Substitutions in a nanobody against a Mesorhizobium carbohydrate-binding protein

The target is a carbohydrate-binding family V/XII protein from an unclassified Mesorhizobium, possibly just one of its domains: MADMHAQLAWLSERCGALEACVKELQERPVAQYRGVWANEETYKRGDMTTFGGSTWHCELDSSRGVRPGDGIGWRLMVKKGRDGRDAR

The starting nanobody, numbered sequentially like the target: QVQLQESGGGLVQAGGSLRLSCAASGRTSGIQKMGWFRQAPGKEREFVAAINWSSGSTNYADSVKGRFTISRDNAKNTVYLQMNSLKPEDTAVYYCAADVQRRGGSMRIYWGQGTQVTVSS

Structure prediction before any mutation:
């Protein structure tokens, strides 16, 4: 009987820790591809866009009107390929 | 580390001009871009202008294009924002920002403390 109380206490604490971890993971920003960059769109840290053939990652908490490549807060993730002259 | 200090803010009438300065100090060799953002009370911070540190290439928000000019002075490690034809909607705290490449290729953004610009009508 005493061992069952200890096991219940341990399991209860473990469940609480796991629930906190799940909540943290559910609230964590997910990197999202937002399509081709658009001047009127607001981007958040973790968002990804395509611009000039390259893929960019937003490093600002909030970014609007900031063009990738020239502007502050865009990190190059995938450099564009050659100018699309691949053999057919 | 990079420290940014803005100056040049103040009160000006609509149609007037101001010139903001932002002096960079510390480990400035890693700076890739510098620029300006602004934030009006109750609004989100918005981009104003940026300049590529090495090439001098510039980028402007549509709302300021043709009125604001960003430039830099290499000798002083300073970026400037010339603001002409000011409007009441330009009223905000203007923040200097710098994209700095760190060891290992990661990027960090540094911010100044801001300078108040007030445009009265």
């Amino acid at each position: 009987m005493a061992d069952m109380h200890a096991q219940l206490a341990w399991l209860s604490e473990r469940c609480g820790a796991l629930e906190a971890c799940v909540k943290e993971l559910q609230e964590r920003p997910v990197a999202q591809y937002r399509g081709v960059w658009a001047n009127e769109e607001t981007y958040k840290r973790g968002d990804m866009t395509t611009f000039g053939g390259s893929t960019w990652h937003c490093e600002l908490d909030s970014s609007r009107g900031v063009r990738p490549g020239d502007g502050i807060g865009w990190r190059l993730m995938v450099k564009k390929g050659r100018d699309g002259r691949d053999a057919r | 580390q990079v420290q940014l200090q803005e100056s040049g803010g103040g009160l000006v009438q609509a149609g007037g001009s101001l010139r903001l300065s932002c002096a960079a100090s510390g480990r400035t060799s890693g700076i890739q871009k510098m620029g300006w953002f602004r934030q009006a009370p109750g609004k989100e911070r918005e981009f104003v202008a940026a300049i590529n540190w090495s090439s001098g290439s510039t980028n402007y928000a549509d709302s300021v294009k043709g009125r604001f000019t960003i430039s830099r002075d290499n000798a002083k490690n300073t970026v400037y924002l010339q603001m002409n034809s000011l409007k009441p909607e330009d009223t905000a705290v203007y923040y200097c920002a710098a994209d700095v490449q760190r060891r290992g290729g990661s990027m960090r953004i540094y911010w100044g403390q801001g300078t108040q610009v007030t445009v009265s009508s």

All structures and outcomes here are computed, and none has been checked by experiment.

The first design carries I109V in CDR3, and it looks like an improvement in predicted binding. The binder's Ile109 rests against Glu59 and Leu60 of the target, and valine, one carbon smaller, touches the same pair. The contacts therefore do not explain the gain. This design becomes the template, the best so far, on which further substitutions are made.

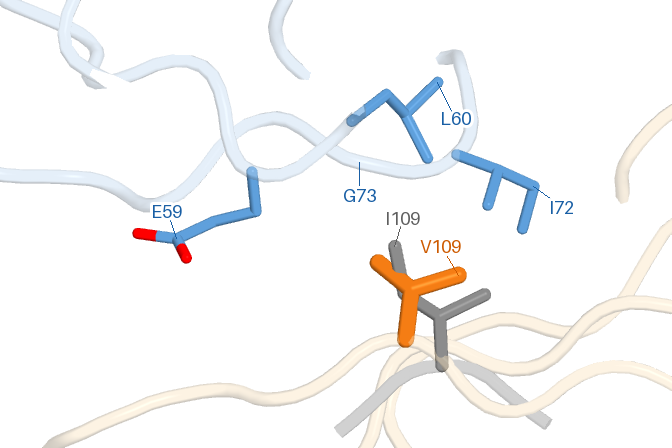
I109V, with the old side chain in gray, the new one in orange and the target's Glu59, Leu60, Ile72 and Gly73 in blue. Each close-up shows one of several predicted models, with close polar atoms joined by dashes; the text goes by what most predictions agree on, which may be fewer bonds.

K33Q+V109Y is predicted to strongly disfavor binding. In the template, Lys33 of CDR1 hydrogen-bonds to the target's backbone at Gly69 and Gly71, while Val109 lies against the target's Glu59 and Leu60. The variant cannot be placed reliably on the target. Losing the lysine's reach or adding a bulky ring could each be responsible, and neither change is kept.

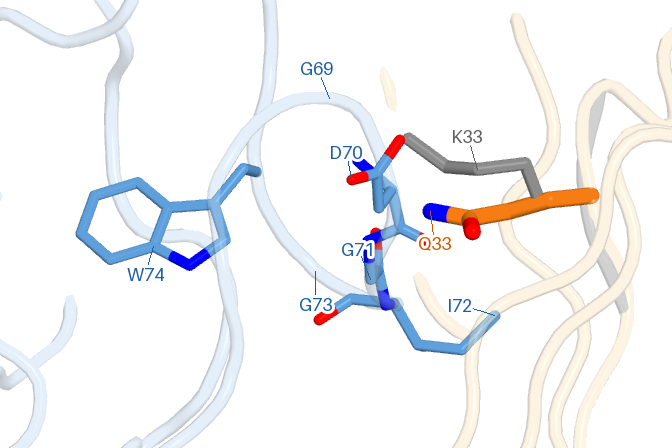
K33Q overlaid on the earlier design's pose, beside target residues Gly69 through Trp74.

When K33R+R103S is introduced, the modelled complex is about as tight as before. Arginine at binder position 33 keeps the hydrogen bond to the target's Gly71 backbone, gives up the one to Gly69, and leans on Asp70 and Gly71. Position 103 in CDR3 makes no consistent contact with either side chain. One long, positive hydrogen-bond donor seems able to stand in for another, but the template stays.

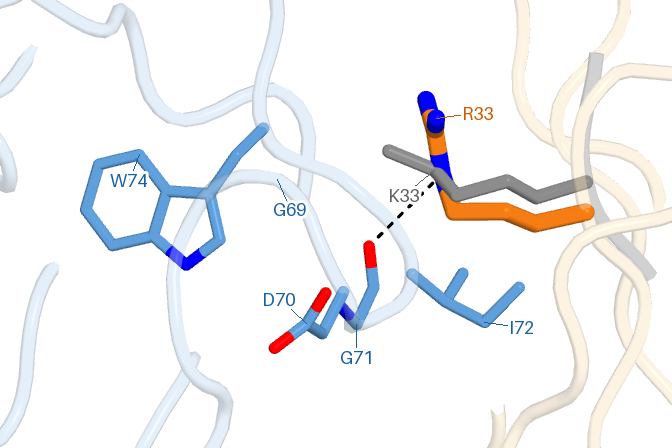
K33R near the target's Gly69, Asp70, Gly71 and Ile72.

The D99S+G105I design looks like a step backward in the prediction. Asp99 in CDR3 sits against the target's Ile72 and hydrogen-bonds to the backbone of Gly73, whereas the shorter serine only grazes Ile72. The binder's Ile105, like the glycine before it, hardly reaches the target's Arg75. Losing the Gly73 bond is a plausible cost, which new contacts elsewhere apparently fail to repay.

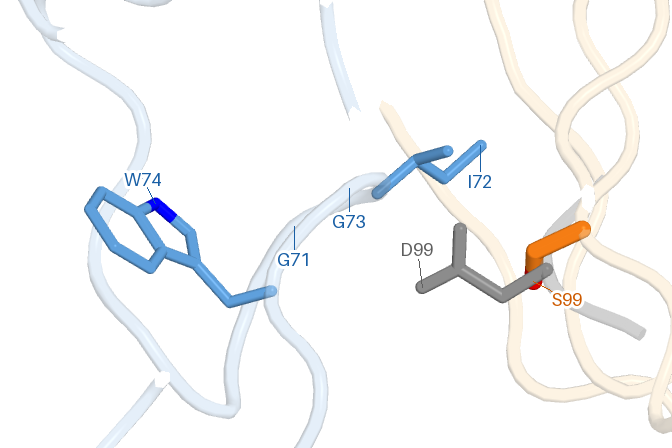
D99S with the target's Gly71, Ile72, Gly73 and Trp74.

K33T in CDR1 is expected to disfavor binding. Threonine touches the target's Ile72 but makes neither of the lysine's backbone hydrogen bonds. The binder's Met107 also loses contact with the target's Glu59 and Gly73. Although other binder residues close in on Ile72, this single substitution suggests that nonpolar contact is a poor trade for bonding to the loop's backbone.

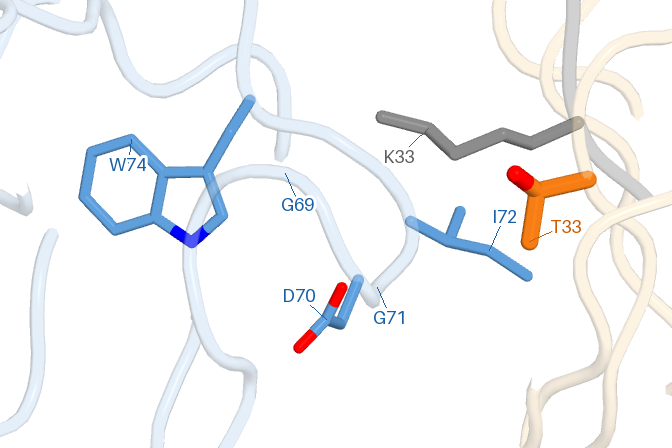
K33T beside the target's Gly69, Asp70, Gly71 and Ile72.

With D99V, the predicted complex is much weaker, and no dependable binding arrangement emerges. Valine is close to aspartate in size and might seem a natural neighbor for the target's Ile72, but its side chain cannot hydrogen-bond to Gly73. A backbone group covered without a partner is costly, which may be why the binder's Asp99 matters.

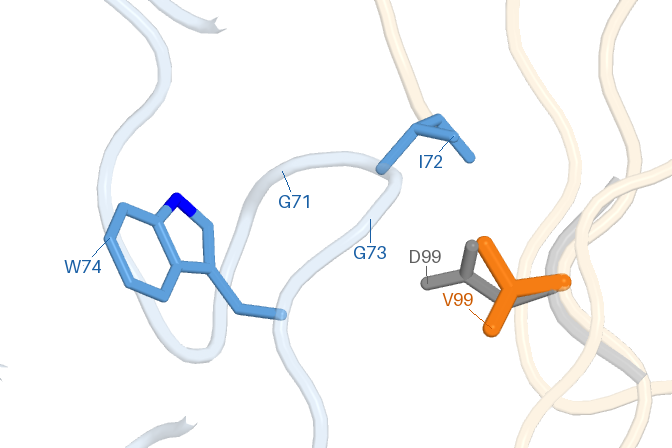
D99V superimposed on the earlier design's pose, near the target's Ile72 and Gly73.

G35D in CDR1 looks like a loss for predicted binding. The binder's Gly35 only brushes the target's Ile72, while aspartate contacts Gly71 and Ile72 and hydrogen-bonds to the Ile72 backbone. The binder's Asp99 even gains a salt bridge to the target's Arg75. However, the binder's Lys33 loses its bond to Gly71, and its Phe37 and Ala50 come away from Ile72. Filling the space above the glycine probably displaces a loop that already fits.

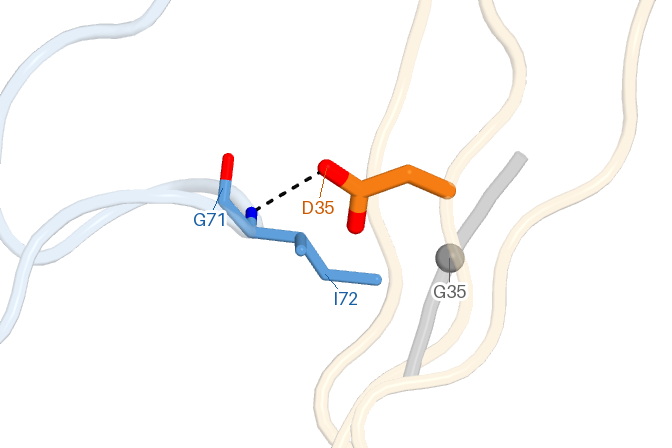
G35D next to the target's Gly71 and Ile72.

K33N+M107L is predicted to favor binding. The binder's Asn33 gives up the lysine's bond to the target's Gly69 but keeps the one to Gly71, and lies against Asp70 and Gly71. Leu107 in CDR3 covers the same target residues as methionine: Glu59, Gly73, Trp74 and Arg75. Among other gains, the binder's Ser57 now hydrogen-bonds to the target's Asp70. Less flexible side chains may do the same jobs more cheaply, though the credit cannot be divided. This is the new template.

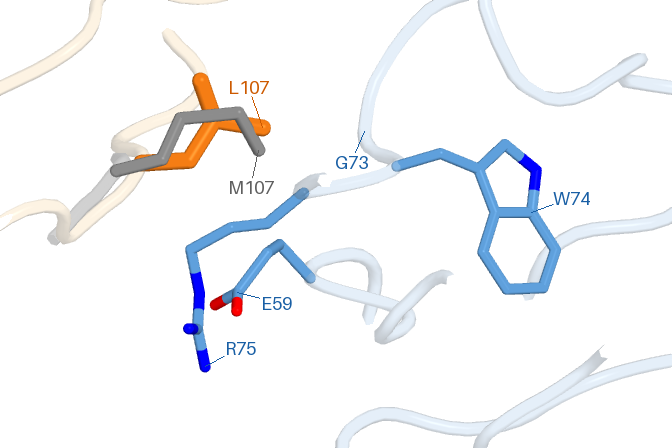
M107L against the target's Glu59, Gly73, Trp74 and Arg75.

When A97N+V109Y is introduced, the modelled complex is far weaker and has no trustworthy geometry. In the template, the binder's Ala97 touches the target's Ile72, and its Val109 touches both Leu60 and Ile72. Both substitutions bring larger, more polar groups to this nonpolar patch, so crowding is a reasonable guess.

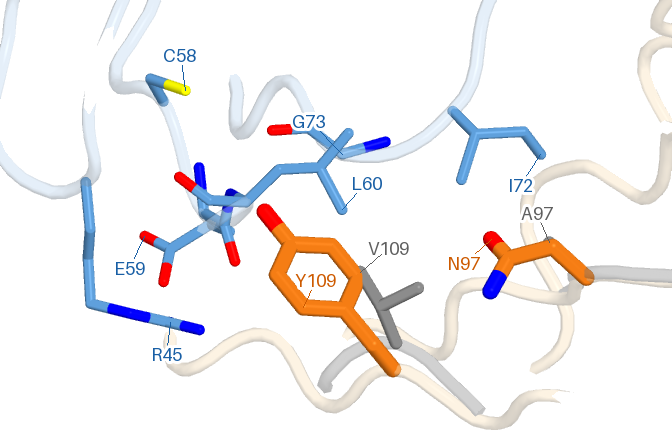
V109Y+A97N laid over the earlier design's pose, with target residues including Glu59, Leu60 and Ile72.

N59D+D99S looks like a large step backward for predicted binding, with no convincing placement on the target. Asn59 in CDR2 hydrogen-bonds to the target's Arg67 and also touches Asp70, so a negative charge here might attract the first but repel the second. Serine at binder position 99 lacked the bond to the target's Gly73 when it appeared earlier. Either change could contribute.

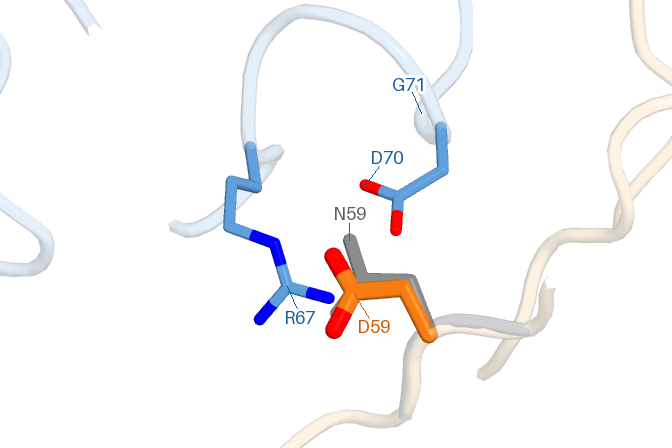
N59D overlaid on the earlier design's pose, near the target's Arg67, Asp70 and Gly71.

A50L+V109W is computed to strongly disfavor binding. Ala50 in CDR2 lightly touches the target's Asp70, Gly71 and Ile72, and the binder's Val109 meets Leu60 and Ile72. The enlarged pair yields no reliable complex to inspect. As with tyrosine, an aromatic ring at 109 may be too big, but it is never tested alone.

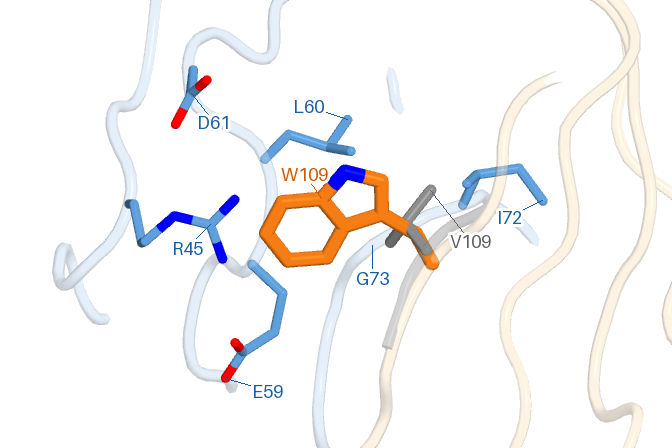
V109W superimposed on the earlier design's pose, with target residues including Glu59, Leu60 and Ile72.

With A50N+V109I, the predicted complex is tighter. Where alanine made only glancing contact, the binder's Asn50 hydrogen-bonds to the target's backbone at Asp70 and Ile72 and fits against Gly71 and Ile72. An amide can both donate and accept hydrogen bonds, which suits exposed backbone. Binder position 109 returns to isoleucine, touching the target's Glu59 and Leu60 instead of Leu60 and Ile72. Since valine was preferred earlier, Asn50 is the likelier source of the gain, though it is not isolated. The template takes both substitutions.

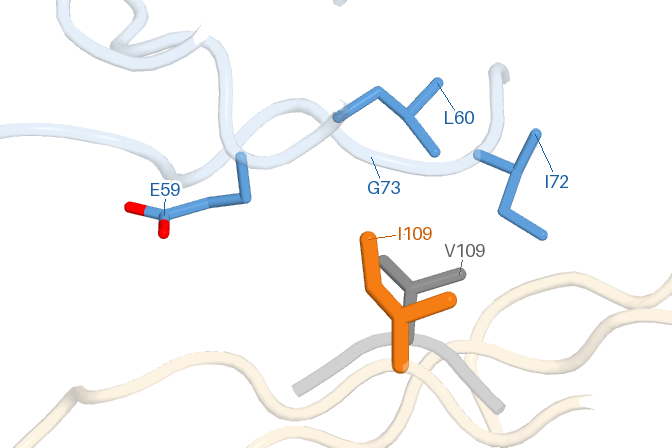
V109I with the target's Glu59, Leu60, Ile72 and Gly73.

N52Y+L107N looks like a major setback in the prediction, and the binder finds no credible position. Asn52 in CDR2 normally lies against the target's Asp70, and the binder's Leu107 covers the stretch from Gly73 to Arg75 along with Glu59. Tyrosine may crowd the first site, while asparagine offers the second much less nonpolar surface.

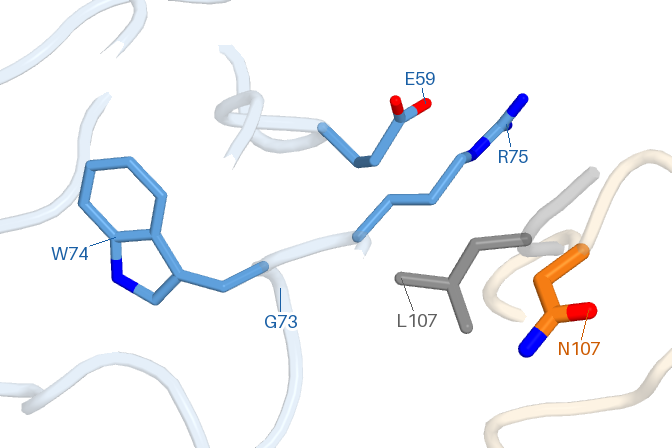
L107N near the target's Glu59, Gly73, Trp74 and Arg75.

N52R+L107K is expected to strongly disfavor binding. The binder's Arg52 trades contact with the target's Asp70 for a hydrogen bond to the Gly69 backbone. Its Lys107 retains only a faint touch on the target's Trp74, perhaps because a positive charge sits badly near Arg75. The binder also loses the bonds from Asn33 and Asp99 to the target's Gly71 and Gly73, so the damage appears to spread beyond the substituted sites.

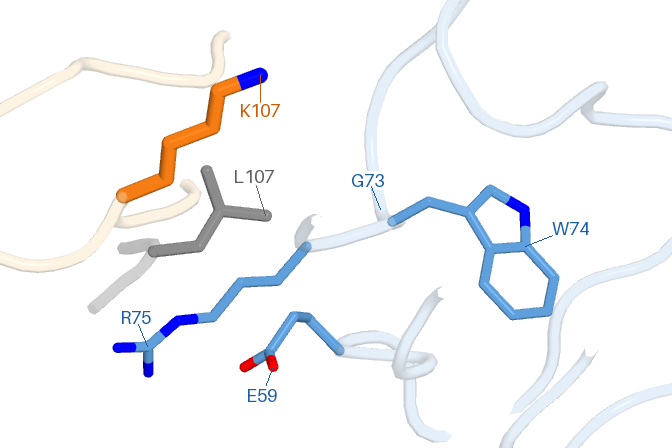
L107K beside the target's Glu59, Gly73, Trp74 and Arg75.

When Q32E+N33S is introduced, the modelled complex is much weaker. Binder position 32 has no lasting target contact before or after. Ser33 still touches the target's Ile72, but it loses asparagine's contact with Gly71, including the backbone hydrogen bond. This echoes threonine and suggests that a hydroxyl side chain is too short here, although the added charge at 32 may also play a part.

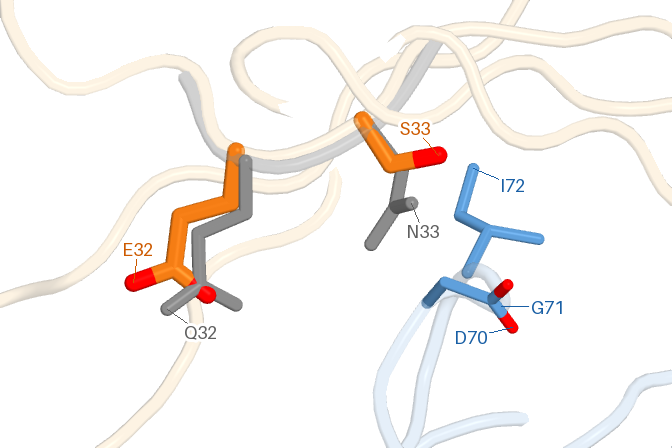
N33S+Q32E with the target's Asp70, Gly71 and Ile72.

N33L looks like a severe loss for predicted binding, leaving no well-defined complex. Leucine resembles asparagine in size and shape but cannot bond through its side chain to the target's Gly71 backbone. With nothing else changed, this is good evidence that the binder needs polar chemistry at 33, and that filling the space beside the target's Ile72 is not enough.

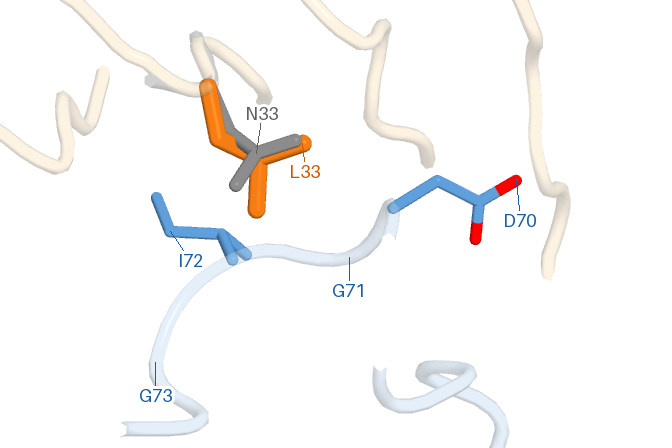
N33L overlaid on the earlier design's pose, near the target's Asp70, Gly71, Ile72 and Gly73.

T58Q+D99E is predicted to disfavor binding. Position 58 in CDR2 loses a marginal contact with the target's Arg67. The binder's Glu99 preserves both the Ile72 contact and the Gly73 hydrogen bond on the target. Its neighbors fare less well: the binder's Leu107 leaves the target's Gly73 and Trp74, and its Asn33 no longer rests on Gly71. The longer acid may keep its bond only by shifting the surrounding fit.

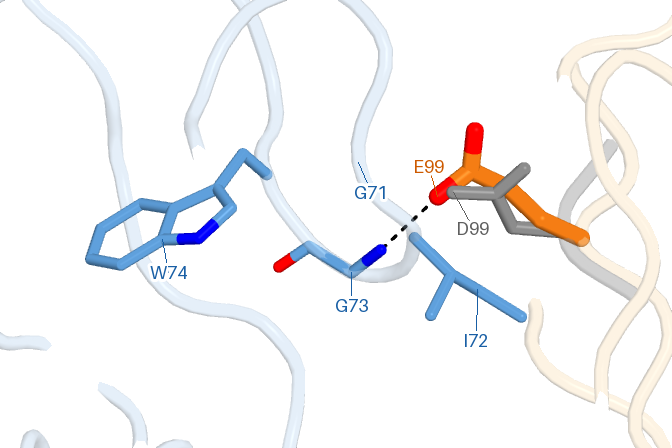
D99E with the target's Gly71, Ile72, Gly73 and Trp74.

With D99Y, the computed complex is far weaker, and its arrangement is uncertain. The binder's Asp99 fits against the target's Ile72 while bonding to Gly73. Tyrosine can also hydrogen-bond, but its hydroxyl sits at the far end of a large ring that probably has no room here.

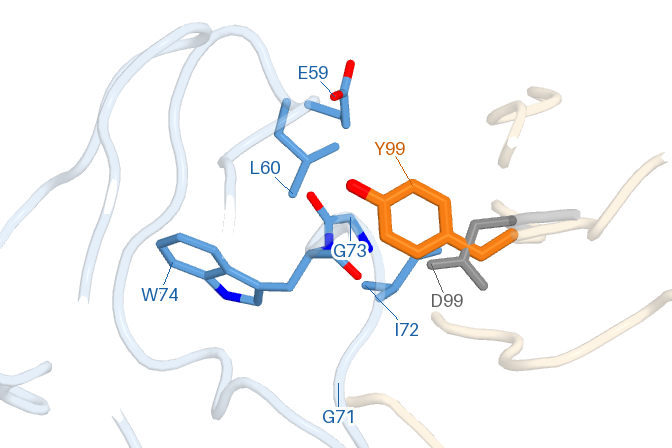
D99Y laid over the earlier design's pose, with target residues including Ile72, Gly73 and Trp74.

N50R+S57I looks like a big step backward in predicted binding, again without a reliable placement. It replaces the binder's Asn50, which bonds to the target's Asp70 and Ile72 backbone, and its Ser57, which bonds to Asp70. Arginine is probably too long for the first role, and isoleucine has no polar group for the second.

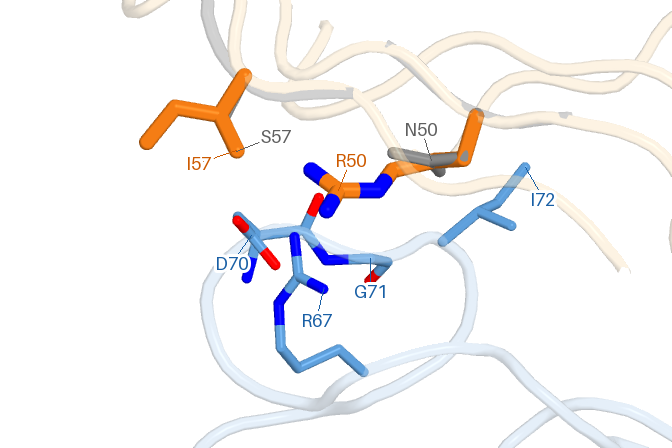
N50R+S57I superimposed on the earlier design's pose, near the target's Arg67, Asp70, Gly71 and Ile72.

The best design overall is the template formed by A50N+V109I, which differs from the start by K33N+A50N+M107L. Its predicted binding is far better than that of the starting nanobody, with moderate confidence in the modelled interface.

Its sequence is: QVQLQESGGGLVQAGGSLRLSCAASGRTSGIQNMGWFRQAPGKEREFVANINWSSGSTNYADSVKGRFTISRDNAKNTVYLQMNSLKPEDTAVYYCAADVQRRGGSLRIYWGQGTQVTVSS

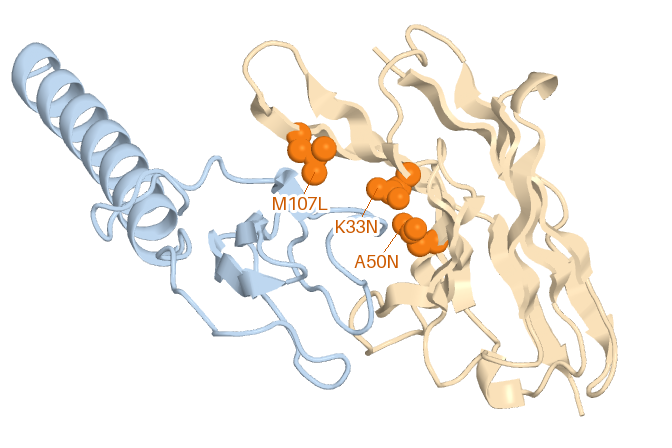
The whole final complex, with the target in pale blue, the binder in pale orange and the side chains that differ from the start as orange spheres.

The predictions favor a binder that hydrogen-bonds to the target's backbone from Asp70 to Gly73 while fitting closely around Ile72. On the binder, that means a donor at 33 that reaches the target's Gly71 (asparagine, with lysine or arginine also workable), asparagine at 50, aspartate at 99 and glycine left at 35. The binder's Asn52, Ser57 and Asn59 add polar side chains against the target's Asp70 and Arg67.

Beside this network, the predictions favor medium-sized nonpolar binder residues: leucine or methionine at 107 over the target's Gly73 to Arg75, and valine or isoleucine at 109 against Leu60. The framework's Phe37, Phe47 and Trp111 cover the target's Leu60, Gly65, Val66 and Ile72, and its Glu44 and Asp62 pair with the target's Lys44 and Asn39, though none of these was varied.

The clearest things to avoid in the binder are leucine or threonine at 33, aspartate at 35, and valine or tyrosine at 99. Aromatic rings at 109, polar or charged residues at 107, and large side chains at 50 or 52 also fare badly in the predictions, but only in combinations, so those warnings are less certain.